# Side-chain swaps in a minibinder against bacterial ribosome-recycling factor

This site on bacterial ribosome-recycling factor posed a problem of mixed chemistry. Across its strands, loops and helices, tyrosines and aliphatic side chains lay among glutamines and charged residues. A binder had to cover the nonpolar surface without stranding polar groups away from both water and a hydrogen-bond partner.

Target sequence: MDPITSSTKAQMDKVIEVLKNDLSTVRAGKASPALVENLVVNAYGGTQRLKVIELAQIAATDPQTIVITPYDLSIIGEIHKAILESNTGLTPVIDGQLIRISIPPLSEERRGELVHLVNQKLEGGKIQVRQTRHEAMNDVKKQLNDKAITEDDNVRLEKEIQRLTDETILQIETMGKQKEQELMVI

Starting minibinder, 63 residues: QSLEGLSPEERKRVKEERQERNQRLGRRAYRELREKLARARSGEEAERIKEELRRQIIEILAQ

A model of the two together, with the target as the first chain:
Amino acid sequence: MDPITSSTKAQMDKVIEVLKNDLSTVRAGKASPALVENLVVNAYGGTQRLKVIELAQIAATDPQTIVITPYDLSIIGEIHKAILESNTGLTPVIDGQLIRISIPPLSEERRGELVHLVNQKLEGGKIQVRQTRHEAMNDVKKQLNDKAITEDDNVRLEKEIQRLTDETILQIETMGKQKEQELMVI
Amino acid sequence: QSLEGLSPEERKRVKEERQERNQRLGRRAYRELREKLARARSGEEAERIKEELRRQIIEILAQ
Repeated sequence: MDPITSSTKAQMDKVIEVLKNDLSTVRAGKASPALVENLVVNAYGGTQRLKVIELAQIAATDPQTIVITPYDLSIIGEIHKAILESNTGLTPVIDGQLIRISIPPLSEERRGELVHLVNQKLEGGKIQVRQTRHEAMNDVKKQLNDKAITEDDNVRLEKEIQRLTDETILQIETMGKQKEQELMVI
Repeated sequence: QSLEGLSPEERKRVKEERQERNQRLGRRAYRELREKLARARSGEEAERIKEELRRQIIEILAQ
């Protein structure tokens, strides 16, 4: 419950959250609810901002098709618009009372490009984690110099900061491996 | 909840029945969301109500 380690963990968790969201924008070659579920729809004249998962059942009916079945048919146009105007490159089509999205297969060339992009995003996250560690270590050093903590506190805090760093880097690497596997599965 | 040991026809039927159940329960949860949002007095309260719906959807899908 030390303030420095609690703040450091919060900052590292934020890096993970930002990275997770950033990786979700990298489209897999397989239909999945994850491709659309967090897109924001401006419902009811823009007075309510709701995610697609809050408005509709989302299913991958086959590896190349997402079907979105709104709970309330009156907003199917707003859901369609939100997906169409997103920067996802998806082309939703209204088919009766549902929205259908076809996911084209990835070429080997495109798949390689996406793996490279994923690796760039992972490295950016690791750089931010290391910067957070550096700032936290400087804080500990300052508190020691100001005699606000003991030498025993200093050793304990540096060890905990390193542990948090190692755990966070491992999480980033795990996220990357999972994303790469998604990109390689047809 | 496992589909192992079922024939392809049985798997399709179970999935279709589950999708229909999920849609029915989801429509009910969504209606309740709309009613609660209409009464919400702050953006913070509205966000809590949306989070509750997301949890309900996850619970529905787990069944």

All structures and outcomes here were predicted by a model, not measured in an experiment. The binder faced the target with two helices. Swaps always name binder residues, and each mutant was compared with the parent sequence, meaning the best design up to that point.

## 1. Q23R

Binder Q23, on helix 1, hydrogen-bonded to target Q57 and the P70 backbone while resting against T69 and Y71. The arginine mutant scored below the parent sequence. It could not be placed reliably on the target; a longer, charged side chain may have fitted this partly nonpolar patch poorly.

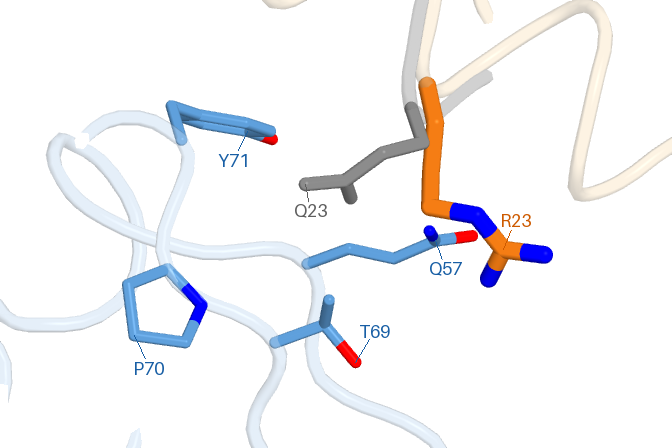
Q23R overlaid on the parent pose, with the old side chain gray, the new one orange, and target Q57, T69, P70 and Y71 blue. These views use one predicted model apiece and draw its polar contacts as dashes; a bond that most other predictions lack is treated as absent in the text.

## 2. L37Q

On helix 1, binder L37 only grazed target Q48 and L50. Predicted affinity decreased with glutamine. No dependable pose emerged, and so faint an original contact did not explain the loss.

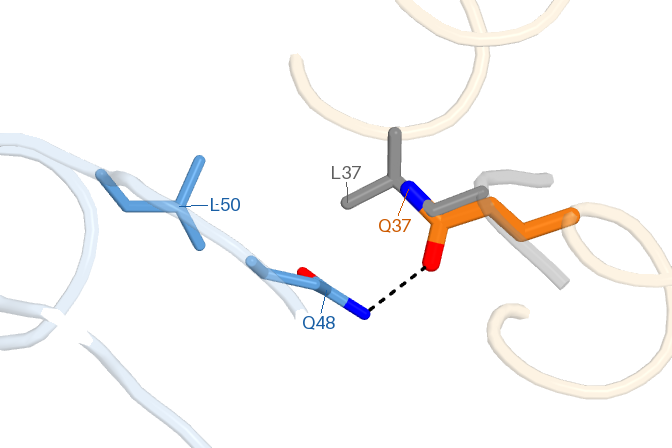
L37Q beside target Q48 and L50.

## 3. L37Y

The same leucine, at the fringe of target Q48 and L50, became tyrosine. This swap was expected to hurt, and the binding geometry was uncertain. With both an amide and an aromatic ring disfavored, leucine may have been supporting the binder's own helical structure.

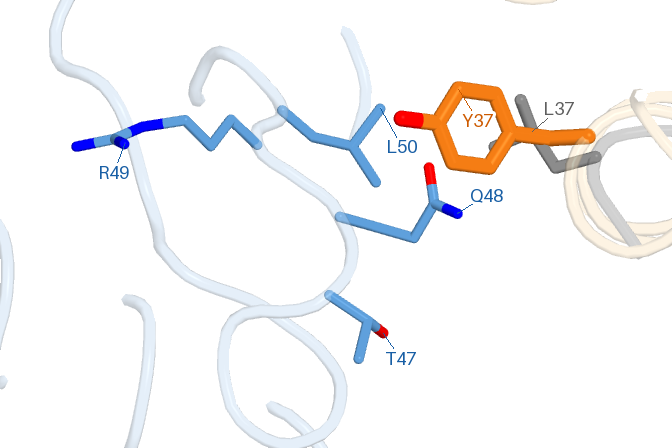
L37Y overlaid on the parent pose, with target T47, Q48, R49 and L50.

## 4. Q19E/K50R

Binder Q19, on helix 1, made a backbone hydrogen bond with target Q57. Binder K50, on helix 2, bonded to the target's R49 backbone and lay against L50 and E54. The double mutant was predicted to bind more weakly. It gave no trustworthy pose, and the effects of the two swaps could not be separated.

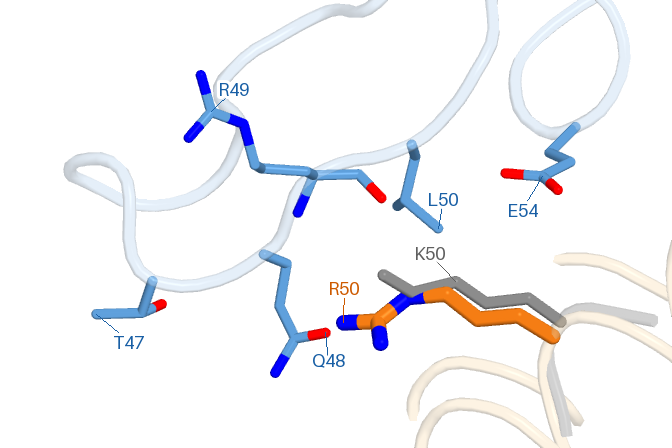
K50R overlaid on the parent pose, with target T47, Q48, R49, L50 and E54.

## 5. L53Y

Binder L53, on helix 2, leaned on E54 in a target helix. With tyrosine there, predicted affinity increased greatly, and this mutant became the parent sequence.

Y53 kept that contact and added a hydrogen bond to the target's E54 backbone, suggesting that the ring preserved the packing while the hydroxyl anchored it. Elsewhere, binder Y30 reached target I75, binder L61 met target I53, and binder K50 moved its hydrogen bond from the target's R49 backbone to Q48. Binder R34 lost its bond to target Y44, while binder R54 was no longer close to the like charge of target K51. These shifts may also have contributed.

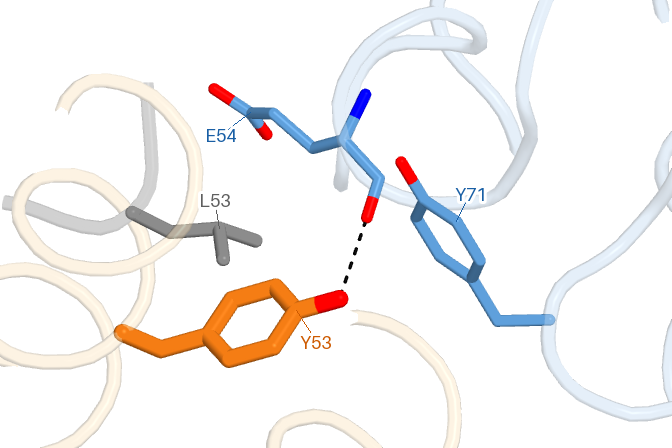
L53Y with target E54 and Y71.

## 6. K50R

Binder K50 now lay against target Q48 and hydrogen-bonded to it. Arginine scored far below the parent sequence. It kept the hydrogen bond but settled against target L50 instead of Q48. Since the positive charge was also retained, the broad guanidinium group's shape was a plausible cause.

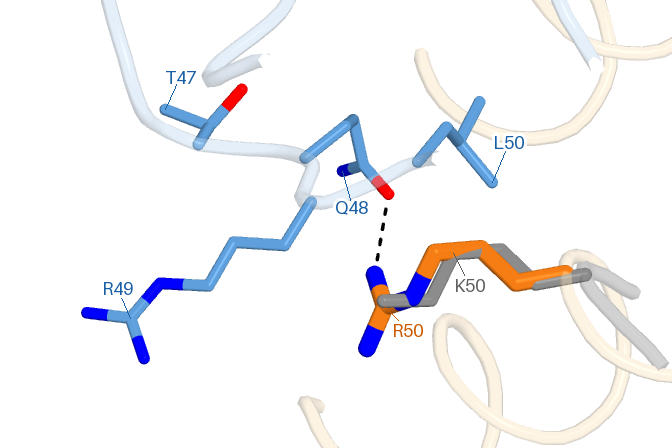
K50R with target T47, Q48, R49 and L50.

## 7. I57R

Binder I57, on helix 2, made nonpolar contact with target Y71. The swap was expected to hurt binding. R57 hydrogen-bonded to target Y71 and the I53 backbone and touched E54 and Y71. However, binder Q23 lost its bond to target Q57, and binder Y30 and L61 parted from target I75 and I53, respectively. The new bonds probably did not repay those losses and the cost of partly burying a charge.

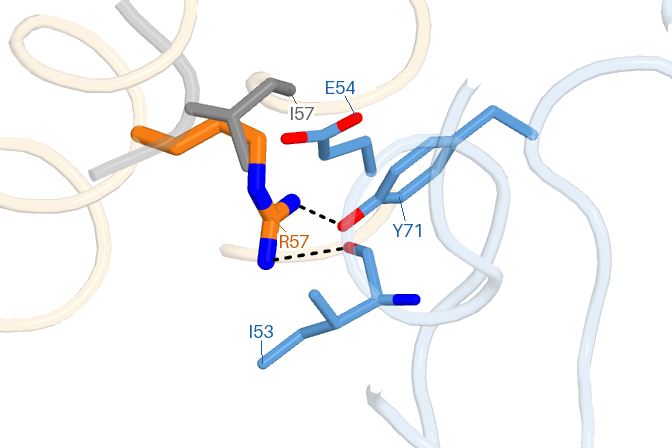
I57R with target I53, E54 and Y71.

## 8. V14L/K50R

Binder V14, on helix 1, had no lasting contact with the target, whereas binder K50 engaged target Q48. Predicted affinity decreased sharply, and the complex had no reliable arrangement. K50R alone had been very costly in this parent sequence and could account for the result, leaving the effect of V14L unknown.

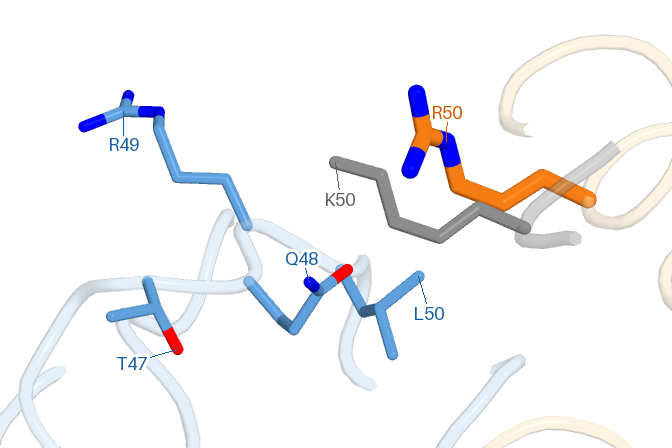
The K50R swap of V14L/K50R, with target T47, Q48, R49 and L50.

## 9. N22Y/L37Y

On helix 1, binder N22 brushed target Q57 and Y71, and binder L37 now rested on target Q48. The mutant scored below the parent sequence. Y22 stayed peripheral, while Y37 touched target Y44 and Q48 and hydrogen-bonded to the latter. Binder I57 lost contact with target Y71, which may have offset these additions. The result agreed with L37Y alone, although N22Y could have contributed.

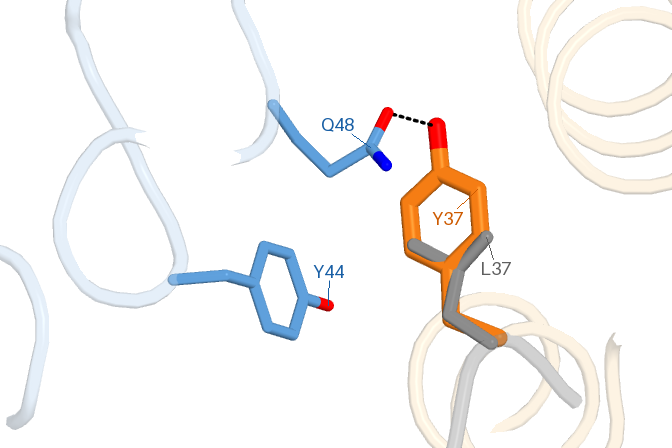
L37Y with target Y44 and Q48.

## 10. G26F

Binder G26, on helix 1, lay just within reach of target Y71. The phenylalanine mutant was predicted to bind far more weakly. The binder adopted a different pose, with F26 against target Y44, Q48 and L50. Glycine had probably allowed a close approach that left no room for a ring.

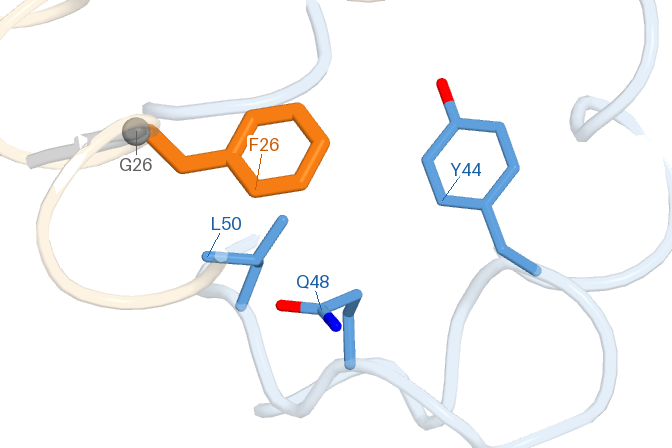
G26F with the old binder overlaid on the new pose, beside target Y44, Q48 and L50.

## 11. G26M/R34H

Binder G26 skimmed target Y71, and binder R34, farther along helix 1, formed a salt bridge with target D72 and a hydrogen bond with S74. Together the swaps were expected to hurt badly. No pose was convincing. Methionine may have crowded the interface, and a shorter, mostly neutral histidine would hardly replace the salt bridge, but neither effect was isolated.

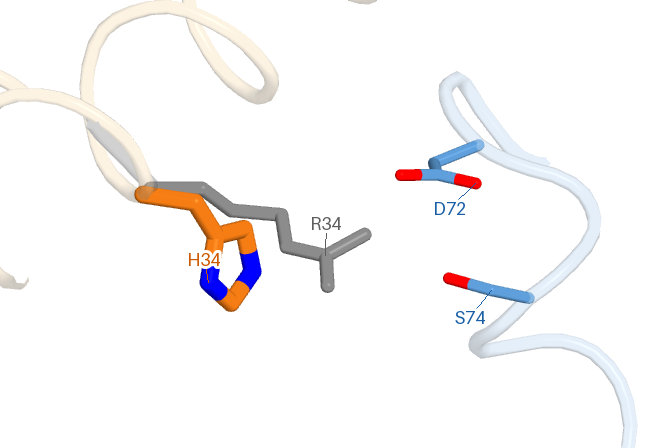
R34H overlaid on the parent pose, with target D72 and S74.

## 12. K50H

Histidine replaced the binder lysine that touched and hydrogen-bonded to target Q48. A large decrease in predicted affinity followed. H50 retained both interactions and added contact with target L50, so the contacts alone did not explain the loss. Like arginine, it brought a flat polar group that may have suited this spot poorly.

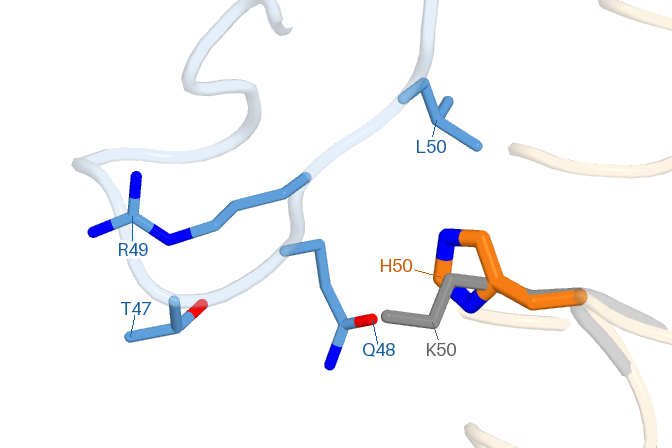
K50H with target T47, Q48, R49 and L50.

## 13. K50V

The same lysine, bonded to Q48 in a target loop, was exchanged for valine. This mutant scored above the parent sequence and replaced it, carrying L53Y along.

V50 stayed against target Q48 without a hydrogen bond. Binder Q19 gained packing against target Q57, and binder L37 lost its own against target Q48. Across lysine, arginine, histidine and valine, the likeliest reading was that a compact nonpolar group fitted best, sparing the cost of pulling a polar group out of water.

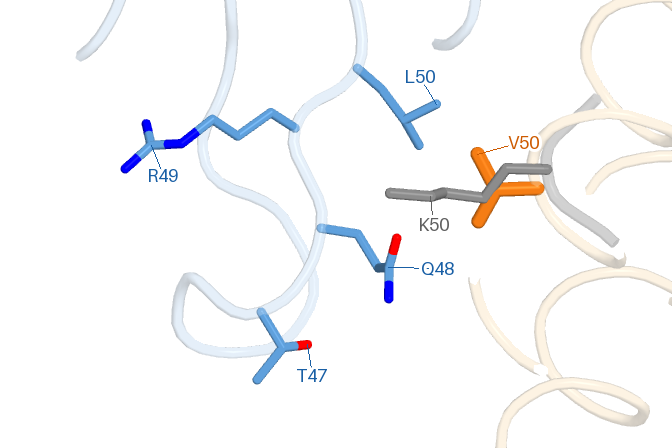
K50V with target T47, Q48, R49 and L50.

## 14. N22Q

Binder N22 made only glancing contact with target Q57 and Y71. Lengthening it to glutamine left predicted affinity essentially unchanged, and the parent sequence was kept. Q22 was just as marginal, apparently finding no partner with its extra reach.

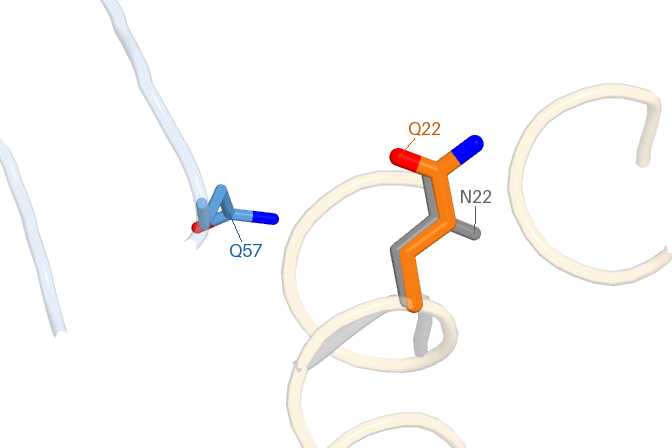
N22Q near target Q57.

## 15. N22G

The same asparagine, skirting target Q57 and Y71, was cut back to glycine. The mutant scored about level with the parent sequence and was not carried forward. G22 remained at the margin. Binder R34 gained a backbone hydrogen bond with target Y44, while binder Y30 lost its bond to that residue and binder Q19 no longer packed against target Q57. The asparagine side chain seemed to contribute little.

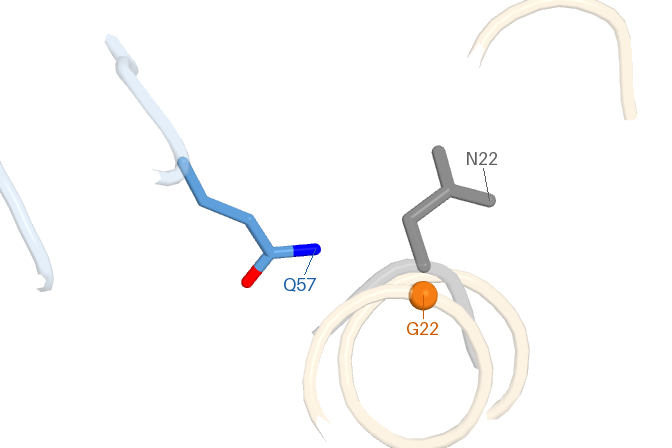
N22G near target Q57.

## 16. Q19F/Q23M

Binder Q19 touched target Q57 and shared a backbone hydrogen bond with it. Binder Q23, one helical turn away, lay against target T69 and Y71 and bonded to the P70 backbone. The double mutant was predicted to bind more tightly and became the parent sequence.

F19 covered target Q57 and T69, and M23 spanned those two and Y71. Both hydrogen bonds were gone. Binder N22 settled against target Q57, while binder Y30 lost contact with target Y71. Nonpolar coverage of these strands appeared to be worth more than the bonds, though neither swap could be credited alone.

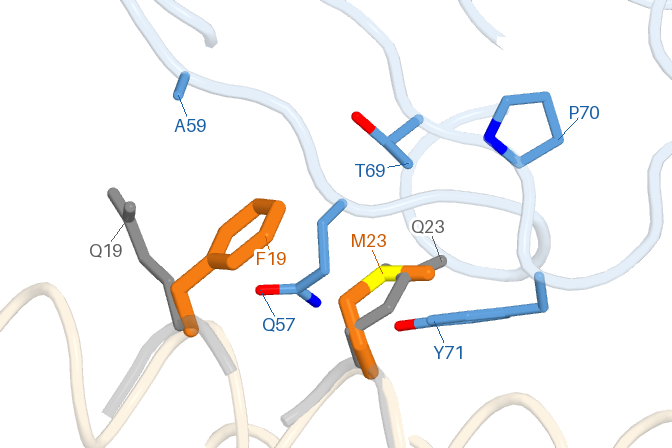
Q19F and Q23M with target Q57, A59, T69, P70 and Y71.

## 17. M23H/R54N

Binder M23 lay across target Q57, T69 and Y71. Binder R54, on helix 2, formed a salt bridge with target E54, rested on L50 and E54, and bonded to the R49 backbone. The mutant scored far below the parent sequence, and its placement was unresolved. Histidine may have spoiled the nonpolar packing, and asparagine lacked arginine's reach and charge, but their shares of the loss were unknown.

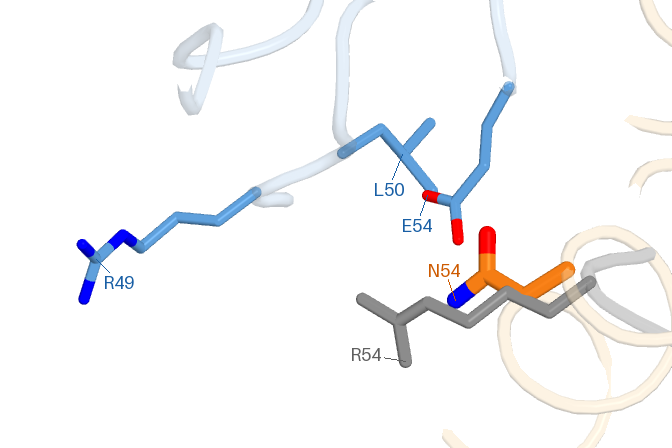
R54N overlaid on the parent pose, with target R49, L50 and E54.

## 18. G26I/Y53F

Binder G26 scarcely met target Y71, while binder Y53 lay on target E54 and bonded to its backbone. Predicted affinity decreased steeply, and no pose could be trusted. Phenylalanine lacked the bonding hydroxyl, and isoleucine added bulk where every larger residue had accompanied a heavy loss. Either swap, or both, could have been responsible.

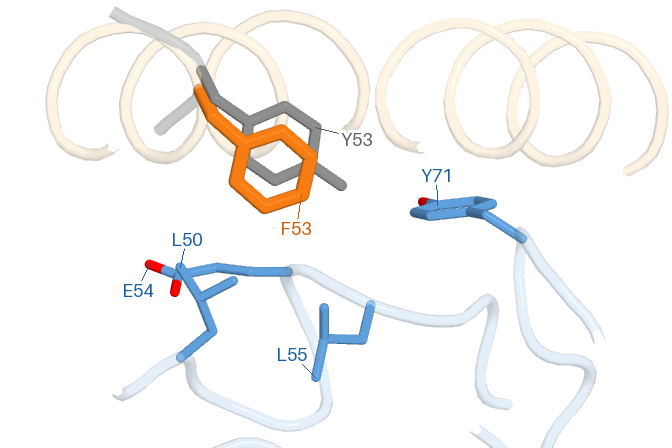
Y53F overlaid on the parent pose, with target L50, E54, L55 and Y71.

## The best design and what the predictions favored

The best design was mutant 16, which carried Q19F/Q23M/K50V/L53Y. It scored far above the starting design, and its interface was modelled with confidence.

Final sequence: QSLEGLSPEERKRVKEERFERNMRLGRRAYRELREKLARARSGEEAERIVEEYRRQIIEILAQ

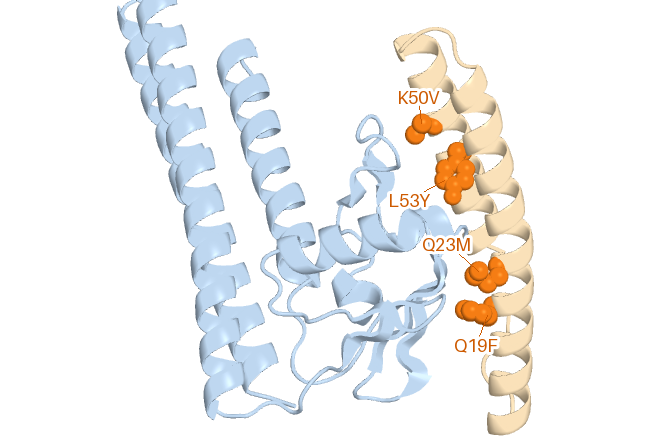
The whole final complex, with the target pale blue, the binder pale orange, and side chains that differ from the start as orange spheres.

On binder helix 2, the predictions favored tyrosine at 53, able both to lie on target E54 and to bond to its backbone, and a small nonpolar residue at 50 beside target Q48. Isoleucine was preferred to arginine at 57, against target Y71. Binder R54 paired with target E54 and binder L61 covered target I53, although neither was varied alone.

On helix 1, they favored a hydrophobic pair at 19 and 23 over target Q57, T69 and Y71, along with glycine at 26 and leucine at 37. Position 22 tolerated glutamine or glycine. The modelled interface also included binder R27 against target Y71, binder Y30 against target L55, D72 and I75, and a salt bridge from binder R34 to target D72, none of them tested singly.

The changes to avoid, by these predictions, were bulk at binder position 26, arginine or histidine at 50, arginine at 23 or 57, and glutamine or tyrosine at 37. Extra hydrogen bonds did not reliably raise predicted affinity. The favored binder offered close nonpolar packing, held by a few well-placed hydrogen bonds and by arginines facing the target's acidic residues.